Designing a nanobody against a Pantoea MmcQ/YjbR family protein

An aspartate on a loop, with hydrophobic strand residues close by, is the most distinctive residue of this site on the MmcQ/YjbR family DNA-binding protein from Pantoea.

Target sequence: MTKTVTAILPGDVVQVINVDDKDDQANFRGDNGAVLSLPIVPYDVDGQQHHISIYSDDIPDERIKEAIRTGR

Starting nanobody (VHH): QVQLQESGGGLVQAGGSLRLSCAASGNTSSINWMGWYRQAPGKEREFVAAINRGGNPSYADSVKGRFTISRDNAKNTVYLQMNSLKPEDTAVYYCASIFSGYWGQGTQVTVSS

Predicted structure:
Amino acid sequence: MTKTVTAILPGDVVQVINVDDKDDQANFRGDNGAVLSLPIVPYDVDGQQHHISIYSDDIPDERIKEAIRTGR
Amino acid sequence: QVQLQESGGGLVQAGGSLRLSCAASGNTSSINWMGWYRQAPGKEREFVAAINRGGNPSYADSVKGRFTISRDNAKNTVYLQMNSLKPEDTAVYYCASIFSGYWGQGTQVTVSS
């Protein structure tokens, strides 16, 4: 089984990926080929559970919700 | 420049309760997401619960309805109330600043049958 993760990456770039349900880390490839590994955390929006990975602790809830709702 | 200190672990019988605390010190104004992970012997560490500065909690499916995460922003402290404990909850519980990468040293929780 897989789960959908909404990620906010450096440069405010949003990606939506599918990972194994049991994964607690998501991996993203940077421009130089390096892999960025970020925690996956459940996040409720409007009574629905989503999953997020964010590159920075200070991303506001409003931006996270926008990324989930729009994929951007 | 952030230190996390867990407390409240111990030995408890199945069906019992424990409350874990995680006090943050240092440059804590920058910490938004805090939470708990746990690791049982011979198993990989797993996510338990998280809460952000706005008080929005999230939980692993295995603990929903039994564990409650909360925080006191004035004290820079996060709490995990663990009710209806089961032997499979036995683990070292780690506090973390999830997206900033700071970790506590862990506190042992042992649930006997």

Nothing here is measured: the structures are predictions, and each effect on binding is a model's judgment of the interface. Numbering is sequential along each chain, and residues belong to the binder unless marked as the target's.

The aspartate is target D57, which initially hydrogen bonds with N32 and the W33 backbone in CDR1 and with S100 in CDR3. Nearby, I98 and F99 cover target P39 and V41, while CDR2 reaches target P42 and D61. Each step modifies the parent sequence, meaning the best design so far, and is compared with it.

1. N32→Y + W33→F + G54→Y ranks far worse. In the parent, N32 hydrogen bonds to target D57, W33 rests against target Y43, and G54 in CDR2 has no lasting contact. The variant cannot be placed reliably on the target, and no single substitution can be blamed.

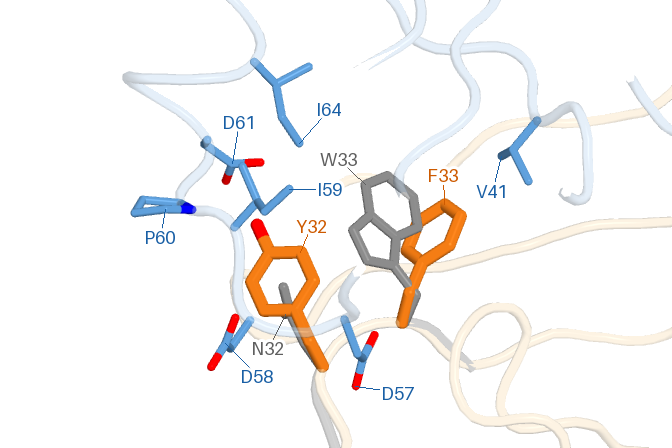
W33→F and N32→Y overlaid on the parent's pose near target D57 and D58, with old side chains gray, new ones orange and target residues blue. Only one of the repeated predictions is pictured each time, with dashes for its possible hydrogen bonds; the text counts only contacts that most of the models share.

2. P57→Y + S58→M + I98→Y also ranks far worse. In CDR2, P57 only grazes target D44, but S58 hydrogen bonds to the backbone of target P42, and in CDR3, I98 covers target P39 and V41. All the replacements are larger, so crowding is plausible, though the variant's binding mode is too uncertain to show it.

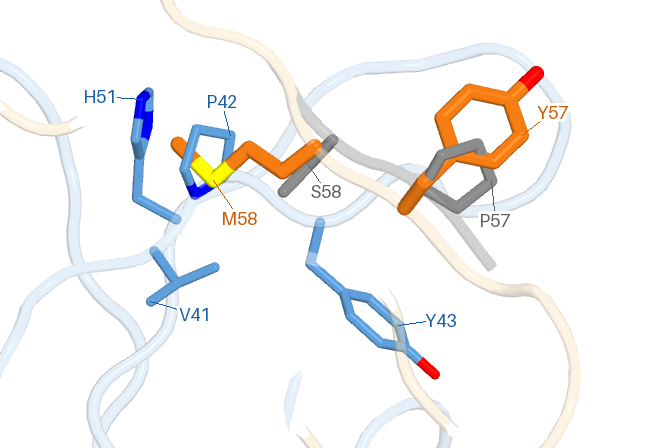
S58→M and P57→Y overlaid on the parent's pose beside target V41, P42 and Y43.

3. I98→L alone ranks far worse. Isoleucine sits against target P39 and V41, whereas leucine yields no dependable complex. The two share size and hydrophobicity but branch at different carbons, which suggests that shape matters at this CDR3 position.

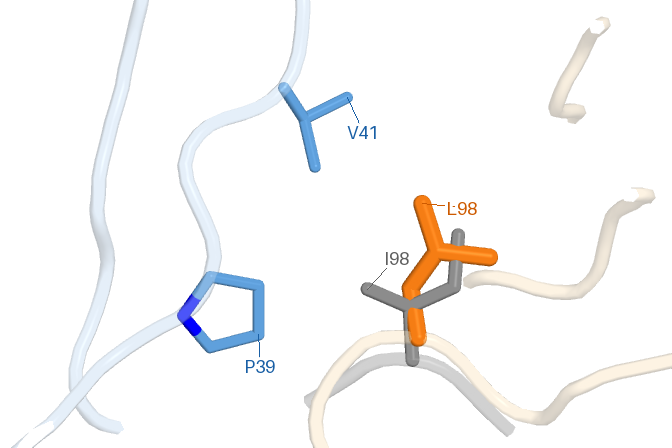
I98→L beside target P39 and V41.

4. With Y59→V, the design ranks worse. This CDR2 tyrosine brushes target P42 and Q49, and valine keeps only the light touch on the latter. S58 also stops packing against target P42, as does I98 against target P39, so the ring may help seat other residues.

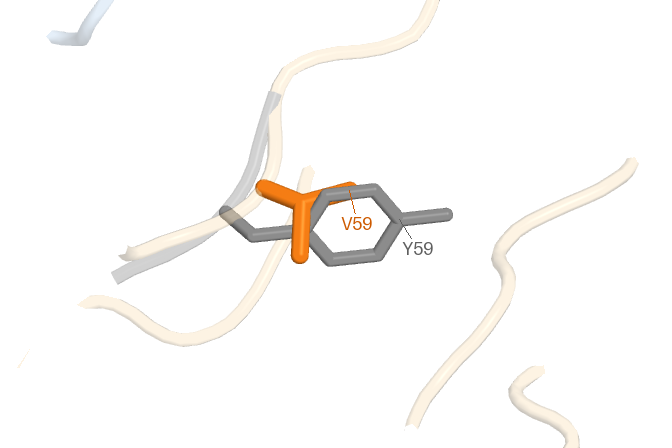
Y59→V, with no target residue near enough to be drawn.

5. F99→L ranks far worse. The CDR3 phenylalanine spans target P39, V41, I54 and D57, linking the hydrophobic patch to the acidic loop. With leucine the model finds no convincing arrangement, perhaps because a smaller, nonaromatic side chain cannot cover that surface.

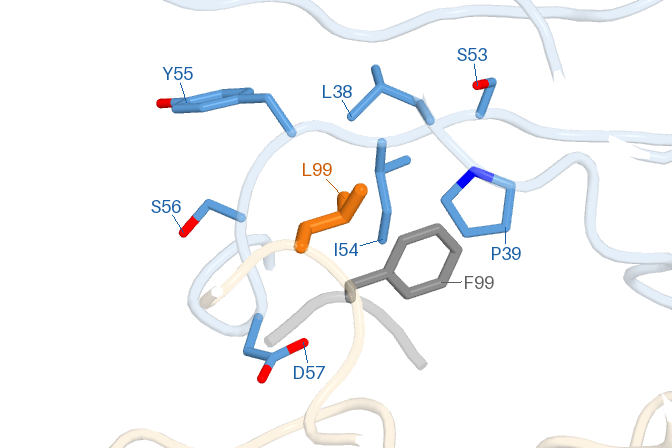
F99→L among target P39, I54, S56 and D57.

6. S58→M by itself ranks far worse. Serine fits against target P42 and hydrogen bonds to its backbone, while the methionine variant has no trustworthy placement. A long side chain probably lacks room here, and this substitution could suffice to explain step 2.

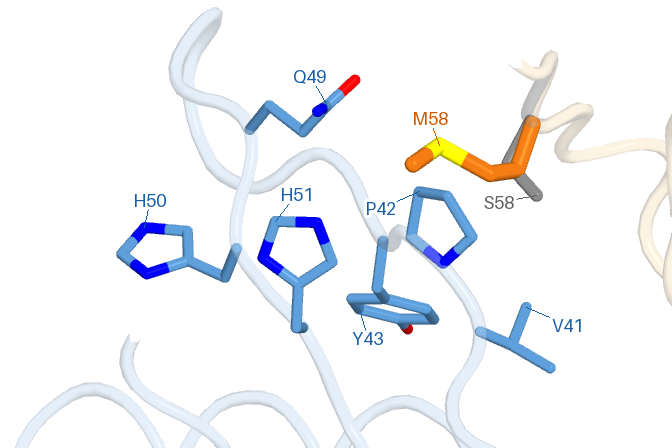
S58→M overlaid on the parent's pose near target P42, Y43 and Q49.

7. The combination W33→Y + N52→Q + F99→S ranks far worse. It alters the residues facing target Y43, target D61 and the hydrophobic patch, and the new contacts cannot be established. Given step 5, losing the F99 ring is a likely contributor, but it is not isolated here.

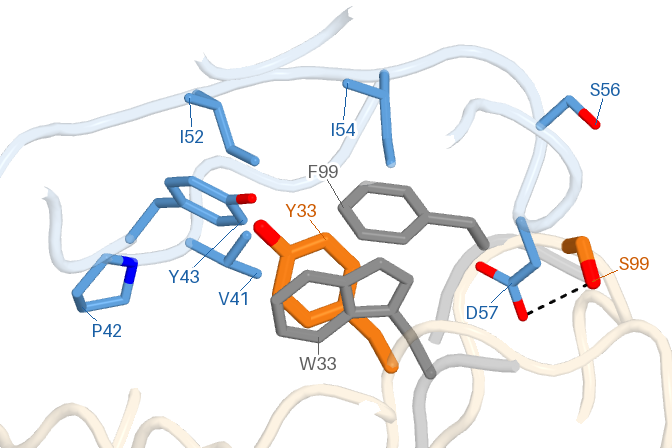
W33→Y and F99→S near target V41, Y43, I54 and D57.

8. P57→H + S58→M + F99→L ranks far worse too. The complex is again uncertain, unsurprisingly, since the substitutions at 58 (beside target P42) and 99 (over the hydrophobic patch) are each damaging alone. We learn little about histidine at 57.

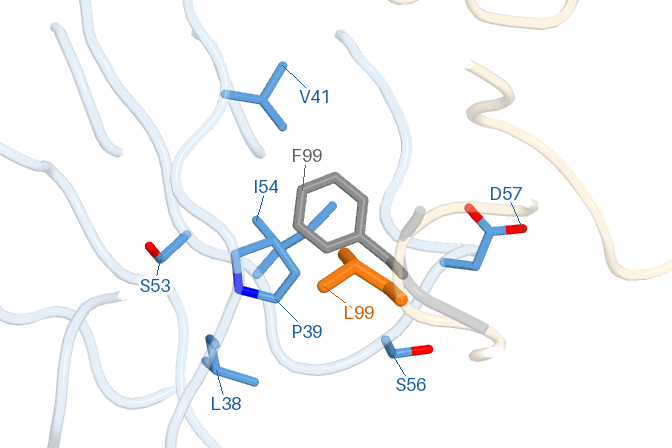
F99→L overlaid on the parent's pose near target P39, V41, I54 and D57.

9. S58→V ranks worse. Valine still lies against target P42 but has no hydroxyl to bond with its backbone. Either the lost bond or the added bulk could be responsible, and the heavier penalty for methionine is consistent with limited space.

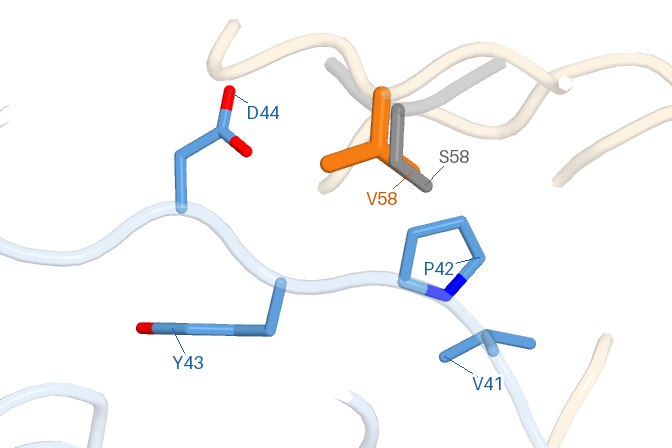
S58→V beside target V41, P42, Y43 and D44.

10. N52→R + P57→T + S58→G ranks far better and becomes the parent sequence. Where N52 offers a hydrogen bond to target D61, the long, positive arginine lies along that aspartate, forms a salt bridge with it and hydrogen bonds to the backbone of target I59. T57, like proline, only skims target D44, and G58 gives up serine's bond to target P42. Beyond CDR2, W33 gains packing against target I52 and I54, and N32 gains a hydrogen bond to target D57 as S100 loses one. The nanobody seems to settle further into the hydrophobic surface, but this step cannot divide the credit among its substitutions.

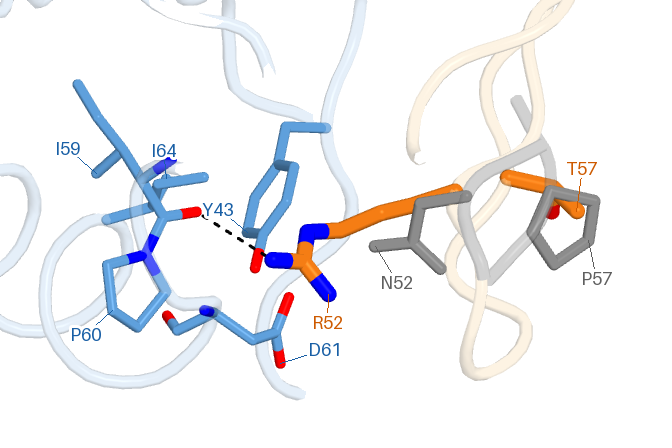
N52→R and P57→T with target Y43, I59 and D61.

11. Against the new parent, W33→Y + T57→L + Y59→D ranks far worse. Tryptophan covers target V41, Y43, I52 and I54, but tyrosine keeps only the last of these, along with the backbone bond to target D57. L57 reaches target Y43, D59 makes no stable contact, and N32 and R52 both lose hydrogen bonding. A hydroxyl may be unwelcome in the hydrophobic site around position 33, although step 4 makes the loss of Y59 another suspect.

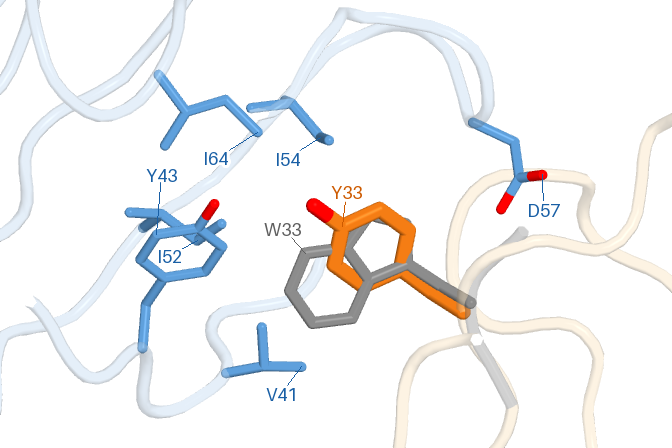
W33→Y among target V41, Y43, I52 and I54.

12. The design ranks worse with N56→S. In the current parent, this CDR2 asparagine leans on target Y43 and hydrogen bonds to the backbone of target D44. Serine loses the bond and scarcely reaches the ring, probably because it is too short. N32 also loses a bond to target D57, and W33 its packing against target I54.

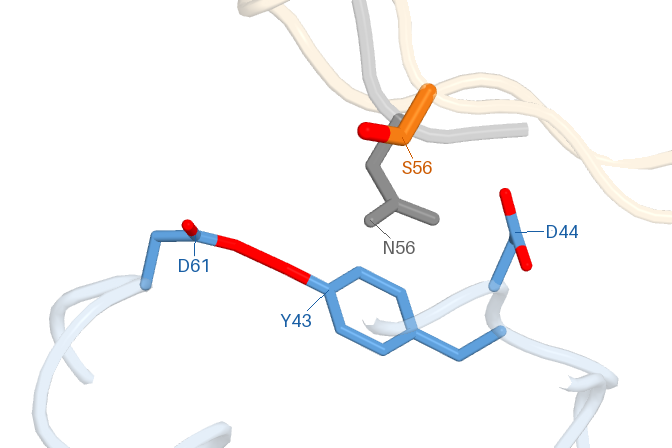
N56→S near target Y43, D44 and D61.

13. W33→R + Y59→H + I98→R ranks far worse. W33 and I98 both lie on the hydrophobic surface around target V41, where burying charged arginines is expected to be costly. That remains an inference, since no reliable complex emerges and Y59 changes too.

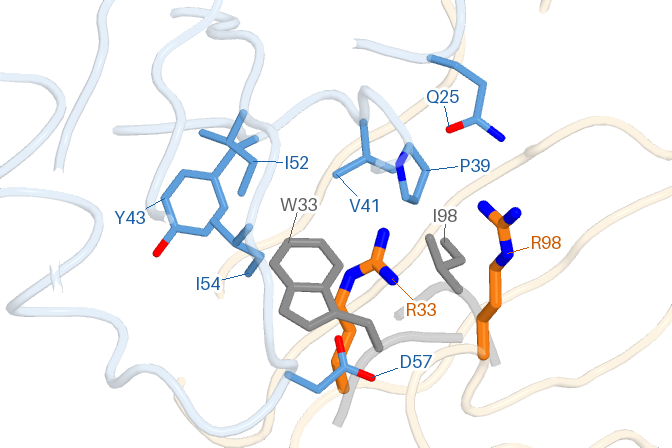
W33→R and I98→R near target P39, V41, Y43 and I54.

14. N32→Y + W33→F + Y59→M ranks about the same, so the parent stays. Y32 trades asparagine's side-chain hydrogen bonds for packing against target D57 and D58, retaining its own backbone bond. F33 keeps tryptophan's contacts and adds target I64, while M59 remains peripheral. Elsewhere, N56 gains packing against target D44, and S100 regains its bond to target D57. The same CDR1 pair appears in step 1, so that result may reflect G54→Y or the different CDR2 background.

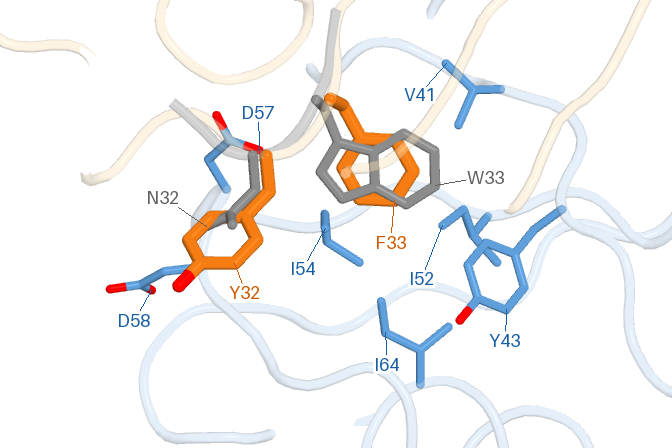
W33→F and N32→Y with target Y43, I54, D57, D58 and I64.

15. S100→L ranks better and is carried forward. In this parent, the CDR3 serine hardly meets target D57, whereas leucine packs against it. The gain comes even though N32 loses a hydrogen bond to that aspartate, suggesting that covering a charged residue's surface can be worth more than an extra polar contact.

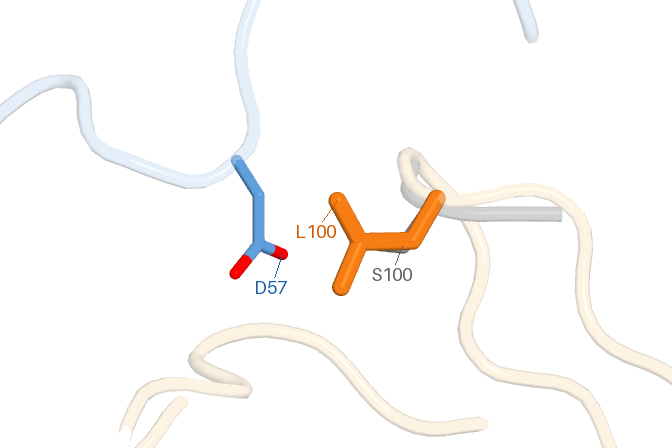
S100→L beside target D57.

16. The reversion G58→S ranks worse. Serine recovers its packing and hydrogen bond at target P42, and W33 gains packing against target D57. However, framework F47 loses its hold on target D24, and A50 in CDR2 parts from target V41. Glycine is thus preferred in this background, and with steps 6 and 9 the trend suggests that smallness matters more than the bond.

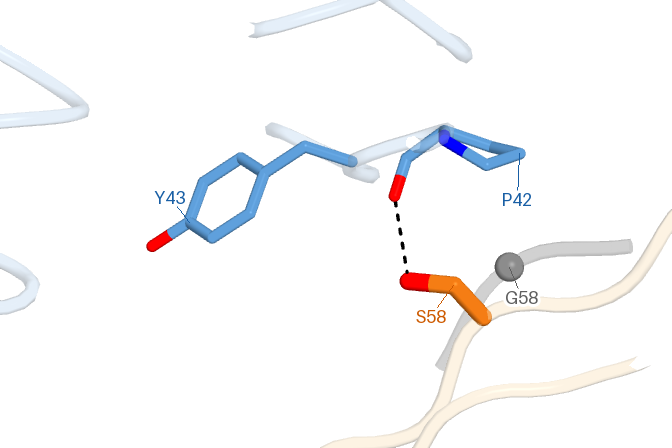
G58→S beside target P42 and Y43.

17. R52→T leaves the ranking essentially unchanged and is not kept. Threonine only grazes target Y43 and D61, giving up the salt bridge and the bond to target I59. The Y59 backbone replaces framework K64 in bonding to target Q49, and some packing by F47 and A50 disappears. These contacts do not explain the tie, but it cautions against crediting step 10 to the salt bridge.

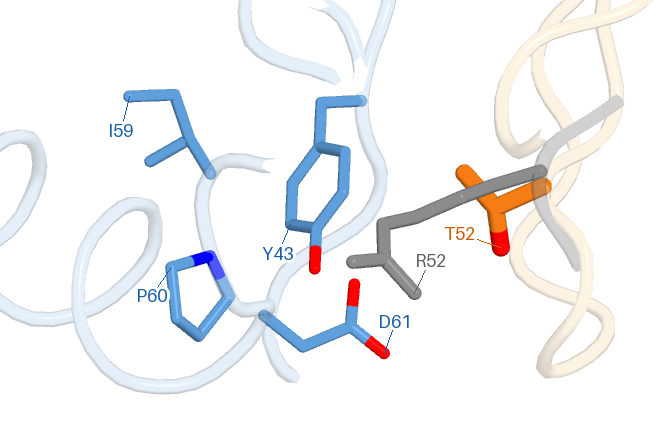
R52→T near target Y43, I59, P60 and D61.

The best design is the one from step 15, carrying N52→R + P57→T + S58→G + S100→L. It ranks far better than the start, and its interface is predicted with confidence.

Final sequence: QVQLQESGGGLVQAGGSLRLSCAASGNTSSINWMGWYRQAPGKEREFVAAIRRGGNTGYADSVKGRFTISRDNAKNTVYLQMNSLKPEDTAVYYCASIFLGYWGQGTQVTVSS

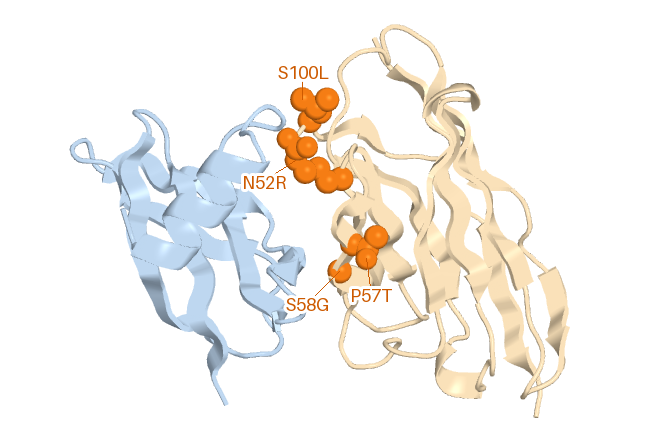
The final complex, with the target pale blue, the binder pale orange and side chains that differ from the start as orange spheres.

The predictions favor a binder that covers the target's hydrophobic P39, V41, Y43, I52 and I54 with well-fitted side chains: isoleucine at 98, phenylalanine at 99 and a hydrophobic aromatic at 33, either tryptophan or, in a suitable background, phenylalanine. Around target D57, they favor backbone hydrogen bonds from positions 32 and 33, with leucine at 100 alongside.

In CDR2, the predictions prefer glycine at 58, asparagine over serine at 56 and tyrosine over valine at 59, while 52 accepts arginine or threonine. They argue against bulk at 58, against even conservative leucine substitutions at 98 and 99 and, more tentatively, against polar or charged groups facing the hydrophobic patch.